# A Helical Minibinder Against a Microbacteriaceae 3-Hydroxyacyl-CoA Dehydrogenase

The target is a Microbacteriaceae protein annotated as a 3-hydroxyacyl-CoA dehydrogenase, and the sequence used here may be just one domain of it. The site joins a helical stretch, from Glu35 to Arg49, to a surface of strands that carries Arg69, Glu79, Val81, His85, Ala92 and His110.

Target sequence: MPDPRPLVTNLARCVIEILAGARDIEQIARWVSDEVYRHLLKRCVLATRARSARSASAPRPTFSVGAVRLTEPDAGVVEAVVVMHGRARSRAVAIRLEAMGARWRATAIHVL

The binder has 76 residues in three helices.

Starting binder sequence: DPEEIEELLEELQQDIMSFKANVFKSKNVRKLFAEAIDELKKELPKIKNPEIKEGEKELIAKLEEAIEEIEKYAKR

Here is the predicted structure of the unmutated complex.
């Protein structure tokens, strides 16, 4: 199995950028379950409508990676928490990965 | 369309509850949150910018709330 640490780190950054409207969800579609994909898509639709109502653009947020904590509680399962430090606030993203053949897929994502 | 927005919000709430159940059922996730909190608290006094410091305090509070939620799932 590939190392899950770079994947959870990249997923956390991408998810935050997707929710901010600054990244296309299709860039991570291969790495998430259908359930996660549909969830993120719904959030993108809502965020797009809110920005349109304000006539606002969606600049790419700037985050640096802070703490990355992960564990493998069972074979083929990774649980992780990624802290992302932004300009004015930090976010945490909790991610569950499950093995799908020879690769990882995120089956749950929760942004704090 | 207000009805579409309401339906979307309801679906999002259901998704969030499902993902919390999948993530927060694990006893190991509580430990990961606690470790992140400890690291953030150790770094907090070193932050000089007050806006950044308040943002870090806000994240710590959210993580502490998440630990409380995880404990509820663990008792089920």
């Amino acid at each position: 199995m590939p190392d899950p640490r770079p994947l959870v780190t990249n997923l956390a950054r991408c998810v935050i950028e997707i929710l901010a409207g600054a990244r296309d969800i299709e860039q991570i579609a291969r790495w998430v379950s259908d359930e996660v994909y549909r969830h993120l898509l719904k959030r993108c639709v809502l965020a797009t409508r809110a920005r349109s109502a304000r006539s606002a653009s969606a600049p790419r947020p700037t985050f640096s990676v802070g703490a990355v904590r992960l564990t493998e509680p069972d074979a083929g399962v990774v649980e992780a928490v990624v802290v992302m430090h932004g300009r004015a606030r930090s976010r945490a993203v909790a991610i569950r990965l499950e093995a799908m053949g020879a690769r990882w897929r995120a089956t749950a994502i929760h942004v704090l | 369309d207000p009805e579409e927005i309401e339906e979307l919000l309801e679906e999002l709430q259901q998704d969030i509850m499902s993902f919390k159940a999948n993530v927060f059922k694990s006893k190991n996730v509580r430990k990961l949150f606690a470790e992140a909190i400890d690291e953030l608290k150790k770094e907090l006094p070193k932050i000089k910018n007050p806006e950044i410091k308040e943002g870090e305090k806000e994240l710590i509070a959210k993580l502490e709330e998440a630990i409380e939620e995880i404990e509820k799932y663990a008792k089920r």

However plausible they look, all structures and binding effects described here are computed, not measured. Each mutant is made from, and compared with, the best binder so far, called the working design. Swaps always refer to binder positions.

## Helix 1 and the target's helical stretch

L12F, when placed in the starting design, is predicted to shift binding unfavorably. Binder Leu12 in helix 1 rests against target Lys42, Arg43 and Leu46, and phenylalanine reaches the same residues. Nearby, however, binder Leu8 loses its hold on target Lys42 and Val45. The bulkier ring may disturb its neighbor's fit while gaining no new partner.

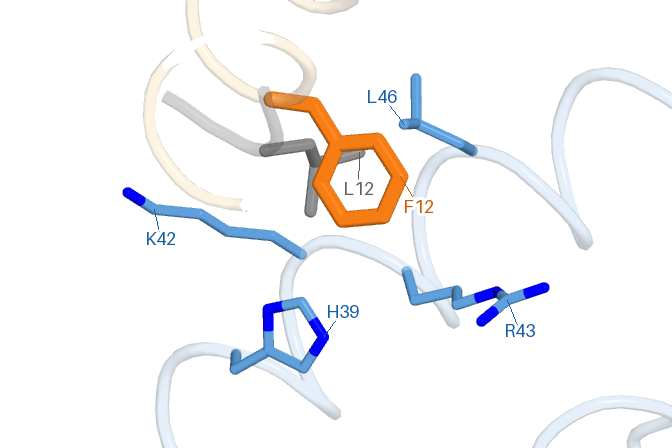
The L12F swap beside target His39, Lys42, Arg43 and Leu46, with the old side chain in gray, the new one in orange and target residues in blue. The close-ups each come from a single predicted structure, whose polar contacts are dashed; the text follows the consensus of the predictions, so the two can differ.

## Helix 2 and the strand surface

Think of K20E, L32V, F33Y and K62N together as a large downgrade to predicted binding. No reliable complex emerges, so only the old contacts can be read. In helix 2, binder Leu32 lies across target Arg69 to Thr71 and Glu79 to Val81, while Phe33 covers target Val81 and Ala94. Valine shortens the former, and tyrosine brings a hydroxyl to a nonpolar patch. Binder Lys20 also gives up its packing on target His110, a combined cost that relieving the repulsion between binder Lys62 and target Arg89 evidently cannot offset.

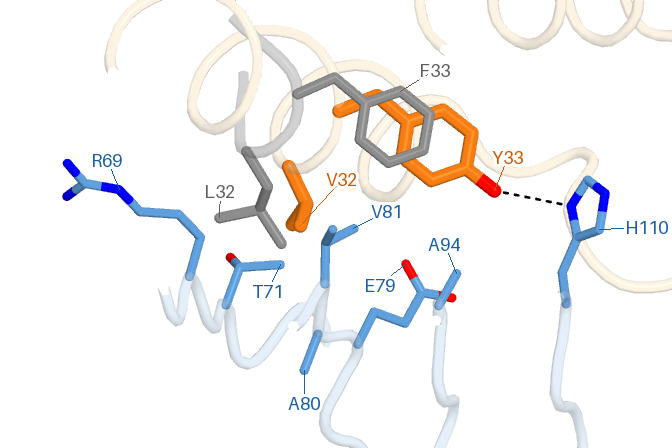
L32V and F33Y near target Arg69, Glu79, Val81 and Ala94.

The computed outcome of I5V, F19L, L32K and A66R is a strongly destabilized complex, with the binder's placement left uncertain. Binder Ile5 and Phe19, which meet target Leu46 and the region around target His39 respectively, both shrink. Lysine at 32 puts a positive charge near target Arg69, and arginine replaces an alanine that only grazes target Leu112. Any of these could contribute.

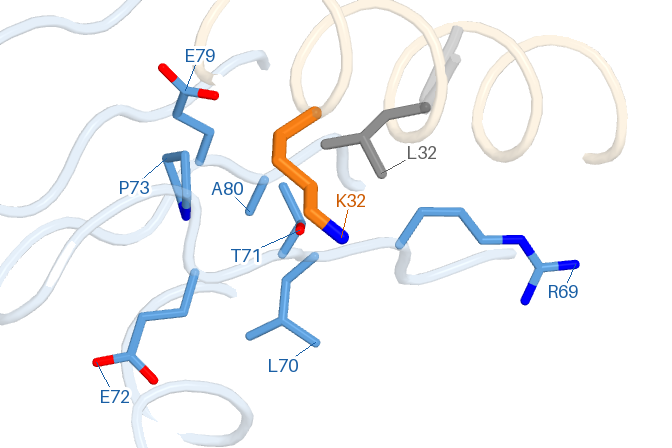
L32K, overlaid on the working design's pose, beside target Arg69, Thr71 and Glu79.

Introducing F19S, L32I, E56N and L59R is predicted to shift binding sharply for the worse, and the model cannot place the mutant with confidence. Serine removes the ring at 19, and isoleucine changes the branching at 32. In helix 3, the swaps alter binder Glu56, which hydrogen-bonds to target His85 and Ser90, and put a charge in place of Leu59, which lies along target Ser90, Arg91 and Ala92. With every helix changed, no single cause can be assigned.

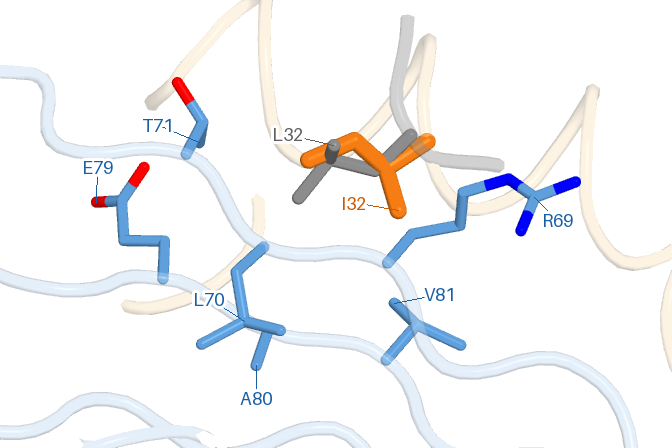
L32I among target Arg69, Leu70, Thr71, Glu79, Ala80 and Val81.

Taken together, E4M, L32Y, L40Y and E56Q amount to a severe downgrade in modelled binding, again without a dependable pose. Methionine cannot keep binder Glu4's salt bridge to target Arg49, and glutamine removes the charge at 56. The tyrosines may crowd the strands, both at 32 and at 40, where leucine only brushes target Val83 and His85.

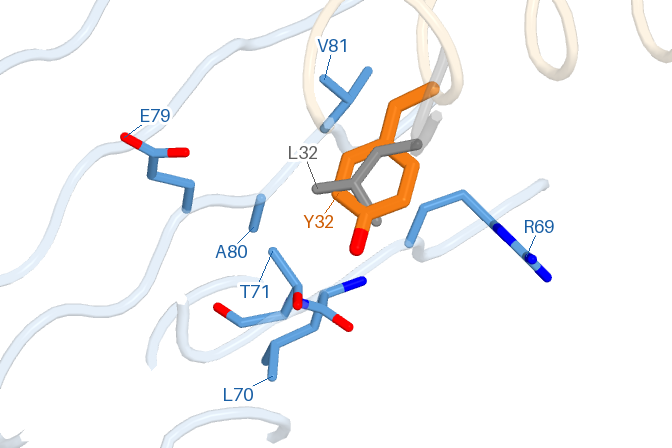
L32Y against target Arg69 to Thr71 and Glu79 to Val81.

F33I leaves the predicted complex about as stable as before. Isoleucine keeps target Val81 and trades target Ala94 for Leu112. Elsewhere, binder Phe24 gains target Leu112 and binder Asn28 gains target Thr71, while binder Leu59 loses target Ala92. These changes seem to balance, suggesting that position 33 can do without an aromatic ring. The working design keeps Phe33.

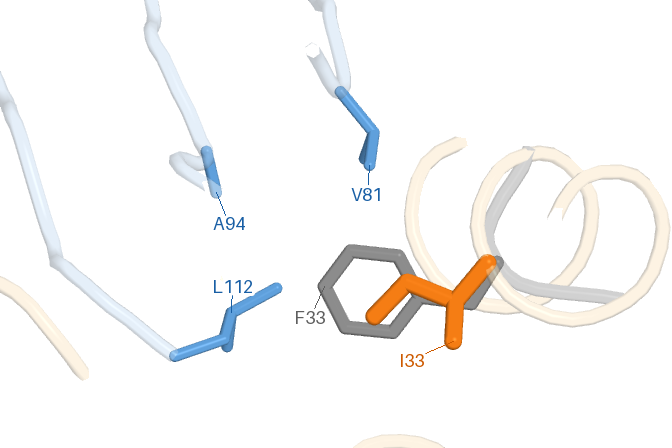
F33I beside target Val81, Ala94 and Leu112.

## The contacts of helices 1 and 3

F19Y, when placed in the working design, shifts predicted binding unfavorably. Binder Phe19 in helix 1 nestles among target Glu35, Val36, His39 and Ala108, whereas tyrosine keeps only His39. Binder Leu8 and Leu12 also slip off target Lys42. The added hydroxyl, which needs both room and a polar partner, probably prevents the ring from seating as before.

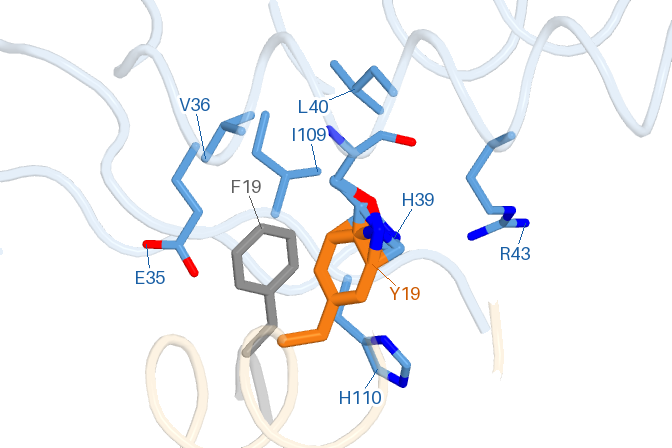
F19Y near target Glu35, Val36, His39 and His110.

Think of E56R as an upgrade to predicted binding. Like the glutamate it replaces in helix 3, arginine hydrogen-bonds to target His85 and Ser90, but it also packs against His85. Its long chain and flat guanidinium group suit contact with a histidine ring, which may explain the gain despite the reversed charge. Arg56 enters the working design.

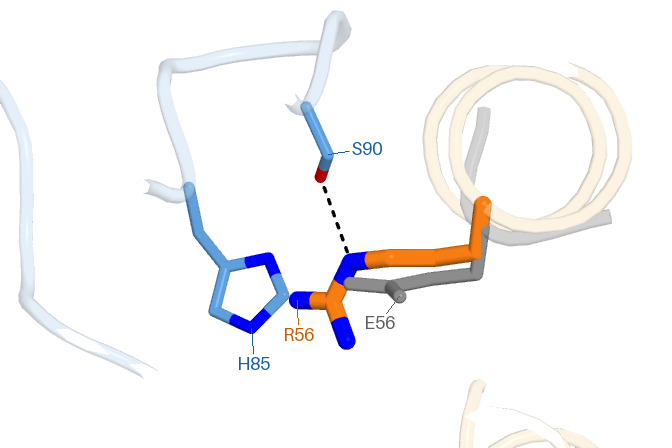
E56R with target His85 and Ser90.

V23A, F33V, L59A and L63D are together predicted to destabilize the complex severely, and no trustworthy arrangement is found. Binder Phe33 and Leu59 both shrink, the latter where it covers target Val83 and Ser90 to Ala92. Binder Val23 and Leu63 contact the target only lightly, but they may support the binder's own core, where an aspartate would be costly. A cumulative loss of nonpolar packing is a reasonable reading.

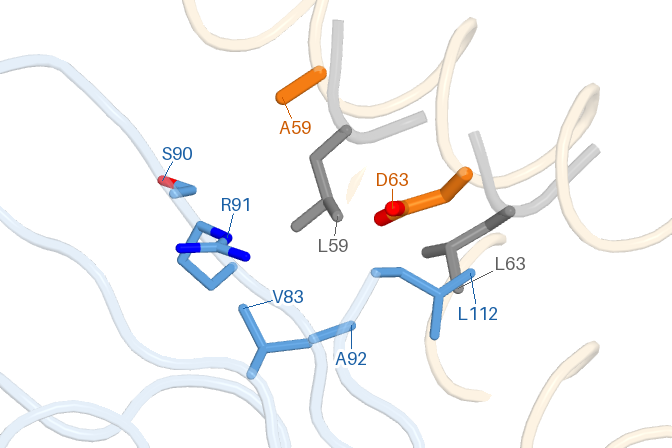
L59A and L63D, overlaid on the working design's pose, near target Val83, Ser90, Ala92 and Leu112.

With F24R, V29P, I52H and R56K, computed binding moves far in the unfavorable direction and the pose becomes unresolved. Binder Phe24 loses the ring that meets target His110. Proline, lacking a backbone NH, may distort helix 2 where Val29 meets target Glu79. Histidine replaces an isoleucine at the fringe of target Arg87 and Ala88, and lysine keeps the charge at 56 without arginine's flat head. Their separate effects are unknown.

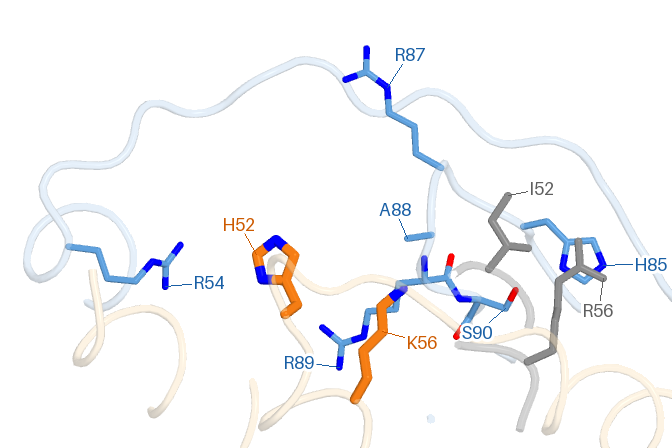
R56K and I52H, overlaid on the working design's pose, near target His85, Arg87, Ala88 and Ser90.

## Helix 2 around target Val81

The set E4L, N28T, V29F and A36H is a predicted upgrade to binding. In helix 2, binder Ala36 hardly reaches the strands, whereas histidine rests on target Ala67, Arg69, Val81 and Val83 and hydrogen-bonds to the Val81 backbone. Phenylalanine at 29 extends valine's contact with target Glu79 to Val81, Ala94 and Ile95. Threonine at 28 settles onto target Thr71 and Glu79, which asparagine only skimmed.

There are costs as well. Leucine at 4 gives up the salt bridge to target Arg49, binder Asp15 loses its hydrogen bond to target His39, and binder Leu12 and Leu32 leave target Lys42 and Thr71 respectively, although binder Ile5 gains packing on target Leu46. Fuller coverage of the strands plausibly outweighs the losses, but no swap can be credited alone. All four are carried forward.

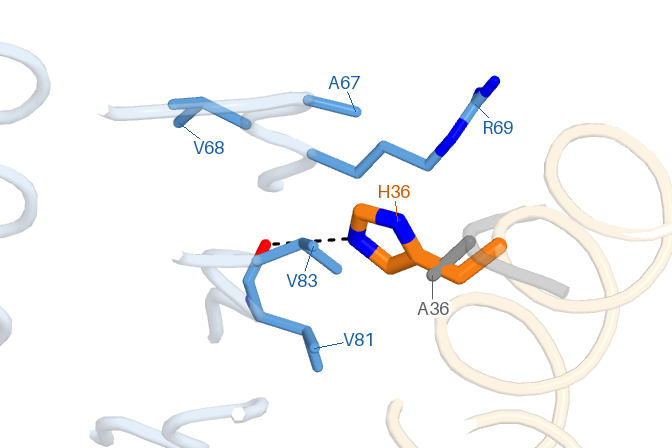
A36H beside target Ala67, Val68, Arg69, Val81 and Val83.

L32A alone greatly destabilizes the modelled complex. Binder Leu32 spans target Arg69, Leu70, Ala80 and Val81, while alanine manages only a faint contact with Arg69. Binder Phe24 and Thr28 also release target His110 and Glu79 respectively. Binder Asp15 regains its hydrogen bond to target His39 and binder Phe19 meets target Ala94, but these do not compensate. Leucine appears to be an anchor, which fits the earlier poor mutants altered at 32 without proving their cause.

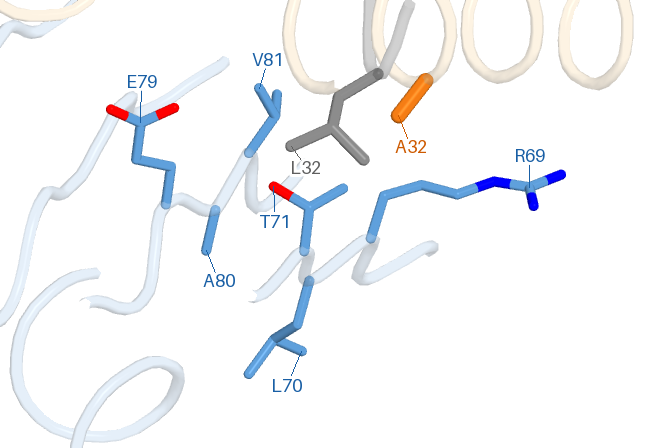
L32A facing target Arg69, Leu70, Ala80 and Val81.

## Along the lengths of helices 1 and 3

Q14T, when placed in the working design, leaves predicted binding essentially where it was. Neither glutamine nor threonine at this helix 1 position makes lasting contact with the target, and the swap is not retained.

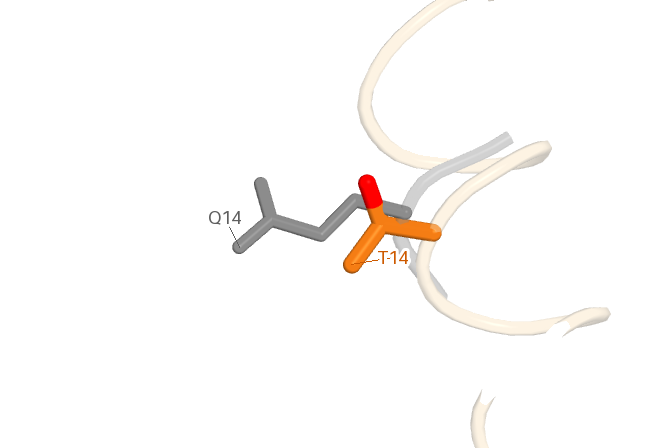
Q14T, with no target residue near enough to be drawn.

Think of D1E, L9I, E11Q and D15E as jointly neutral for expected binding. Binder position 1 stays at the margin of target Arg49, and position 9 stays on target Leu46. Glutamine at 11 replaces a salt bridge to target Lys42 with a hydrogen bond, while the longer glutamate at 15 keeps its own bridge and reaches target His39. Binder Leu12 gains target His39 and Lys42, but binder Phe24 loses target His110. These conservative changes seem to even out, and none is kept.

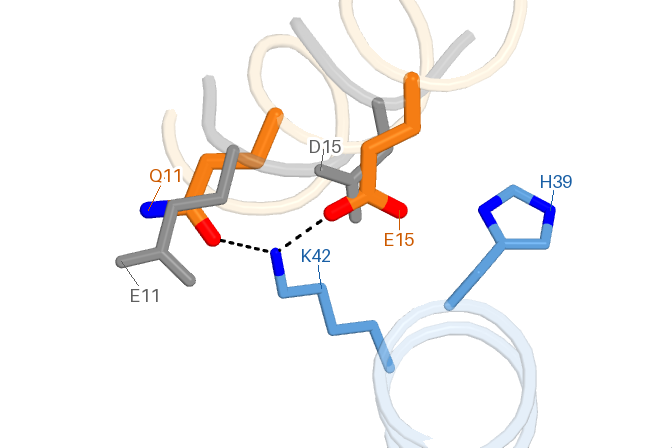
D15E and E11Q beside target His39 and Lys42.

P50K leaves the computed stability of the complex much the same. This position early in helix 3 makes no persistent target contact as proline or lysine, so the new charge seems to have nothing to act on. Pro50 remains.

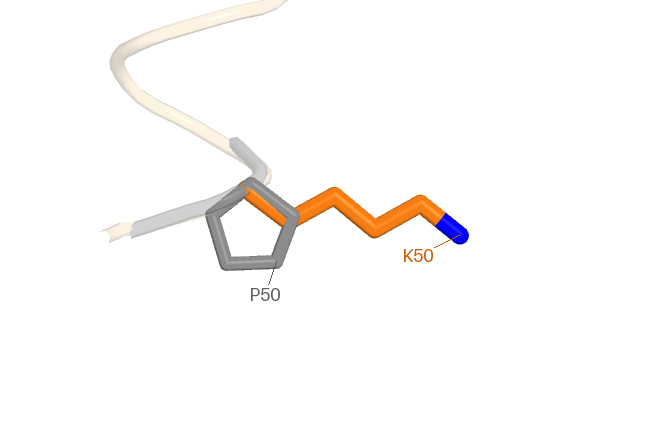
P50K, with no target residue within drawing distance.

E58W is predicted to shift binding strongly for the worse. Binder Glu58 in helix 3 has no stable target partner, whereas tryptophan lies against target Arg89, and the binder's pose moves. Binder Glu11 and Asp15 form salt bridges to target Arg43, and binder Ser18 hydrogen-bonds to target His110. Meanwhile, binder Ile5 loses target Leu46 and Arg49, and binder Leu8 loses target Val45. The new contacts apparently come at the price of a better overall fit.

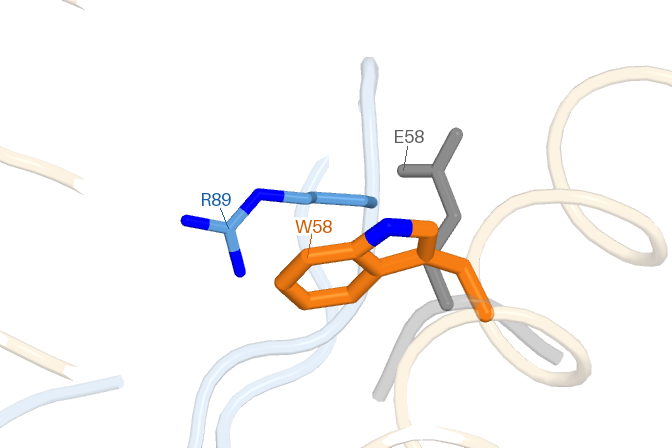
E58W beside target Arg89.

The combination L12I, L32K, R56N and L59M is a major predicted downgrade, with no convincing binding geometry. It replaces the anchoring binder Leu32 with a charged residue and shortens Arg56, which rests on target His85. It also reshapes binder Leu12, against target Arg43, and Leu59, over target Val83 and Ala92. The change at 32 is a likely contributor, though it is not isolated here.

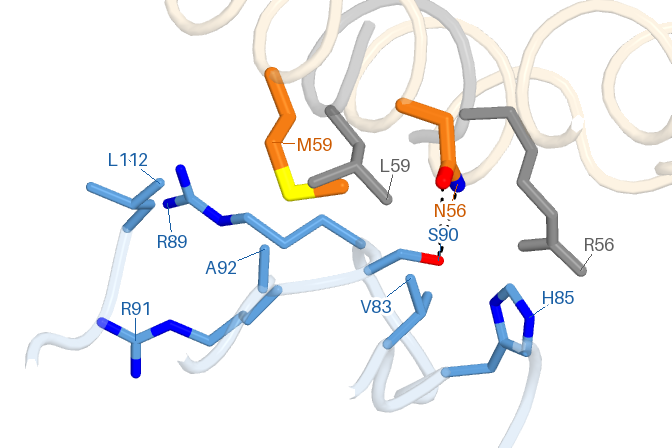
L59M and R56N near target Val83, His85, Ser90 and Ala92.

## The assembled interface

The best design overall carries E4L, N28T, V29F, A36H and E56R. It is predicted to bind far better than the starting design, with a confidently modelled interface.

Final binder sequence: DPELIEELLEELQQDIMSFKANVFKSKTFRKLFAEHIDELKKELPKIKNPEIKEGRKELIAKLEEAIEEIEKYAKR

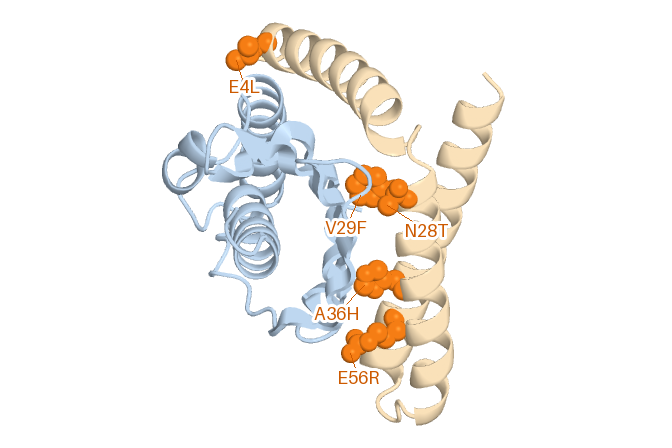
The whole final complex, with the target in pale blue, the binder in pale orange and the side chains that differ from the start as orange spheres.

The predictions favor a binder that covers the strands around target Val81 closely. Leucine at binder position 32 is the clearest requirement, supported by a sizable nonpolar residue at 33, either phenylalanine or isoleucine. Binder Thr28, Phe29 and His36 are favored as a group, extending the packing and adding a backbone hydrogen bond, while binder Glu35 and Glu39 pair with target Arg69.

On one flank, the models prefer arginine to glutamate at binder position 56, against target His85 and Ser90, with Leu59 lying over target Val83 and Ala92. On the other, they prefer leucine at 12 and phenylalanine at 19, the latter ending up against target Ala108 to His110. Nonpolar side chains at binder positions 5, 8 and 9 meet target Leu46, and acidic or polar ones at 11 and 15 meet target Lys42. Binder positions 14 and 50 tolerate the swaps tried.

The predictions argue against trimming position 32, enlarging 12 to phenylalanine, adding a hydroxyl to the ring at 19, placing tryptophan at 58, or disrupting several established packing contacts at once.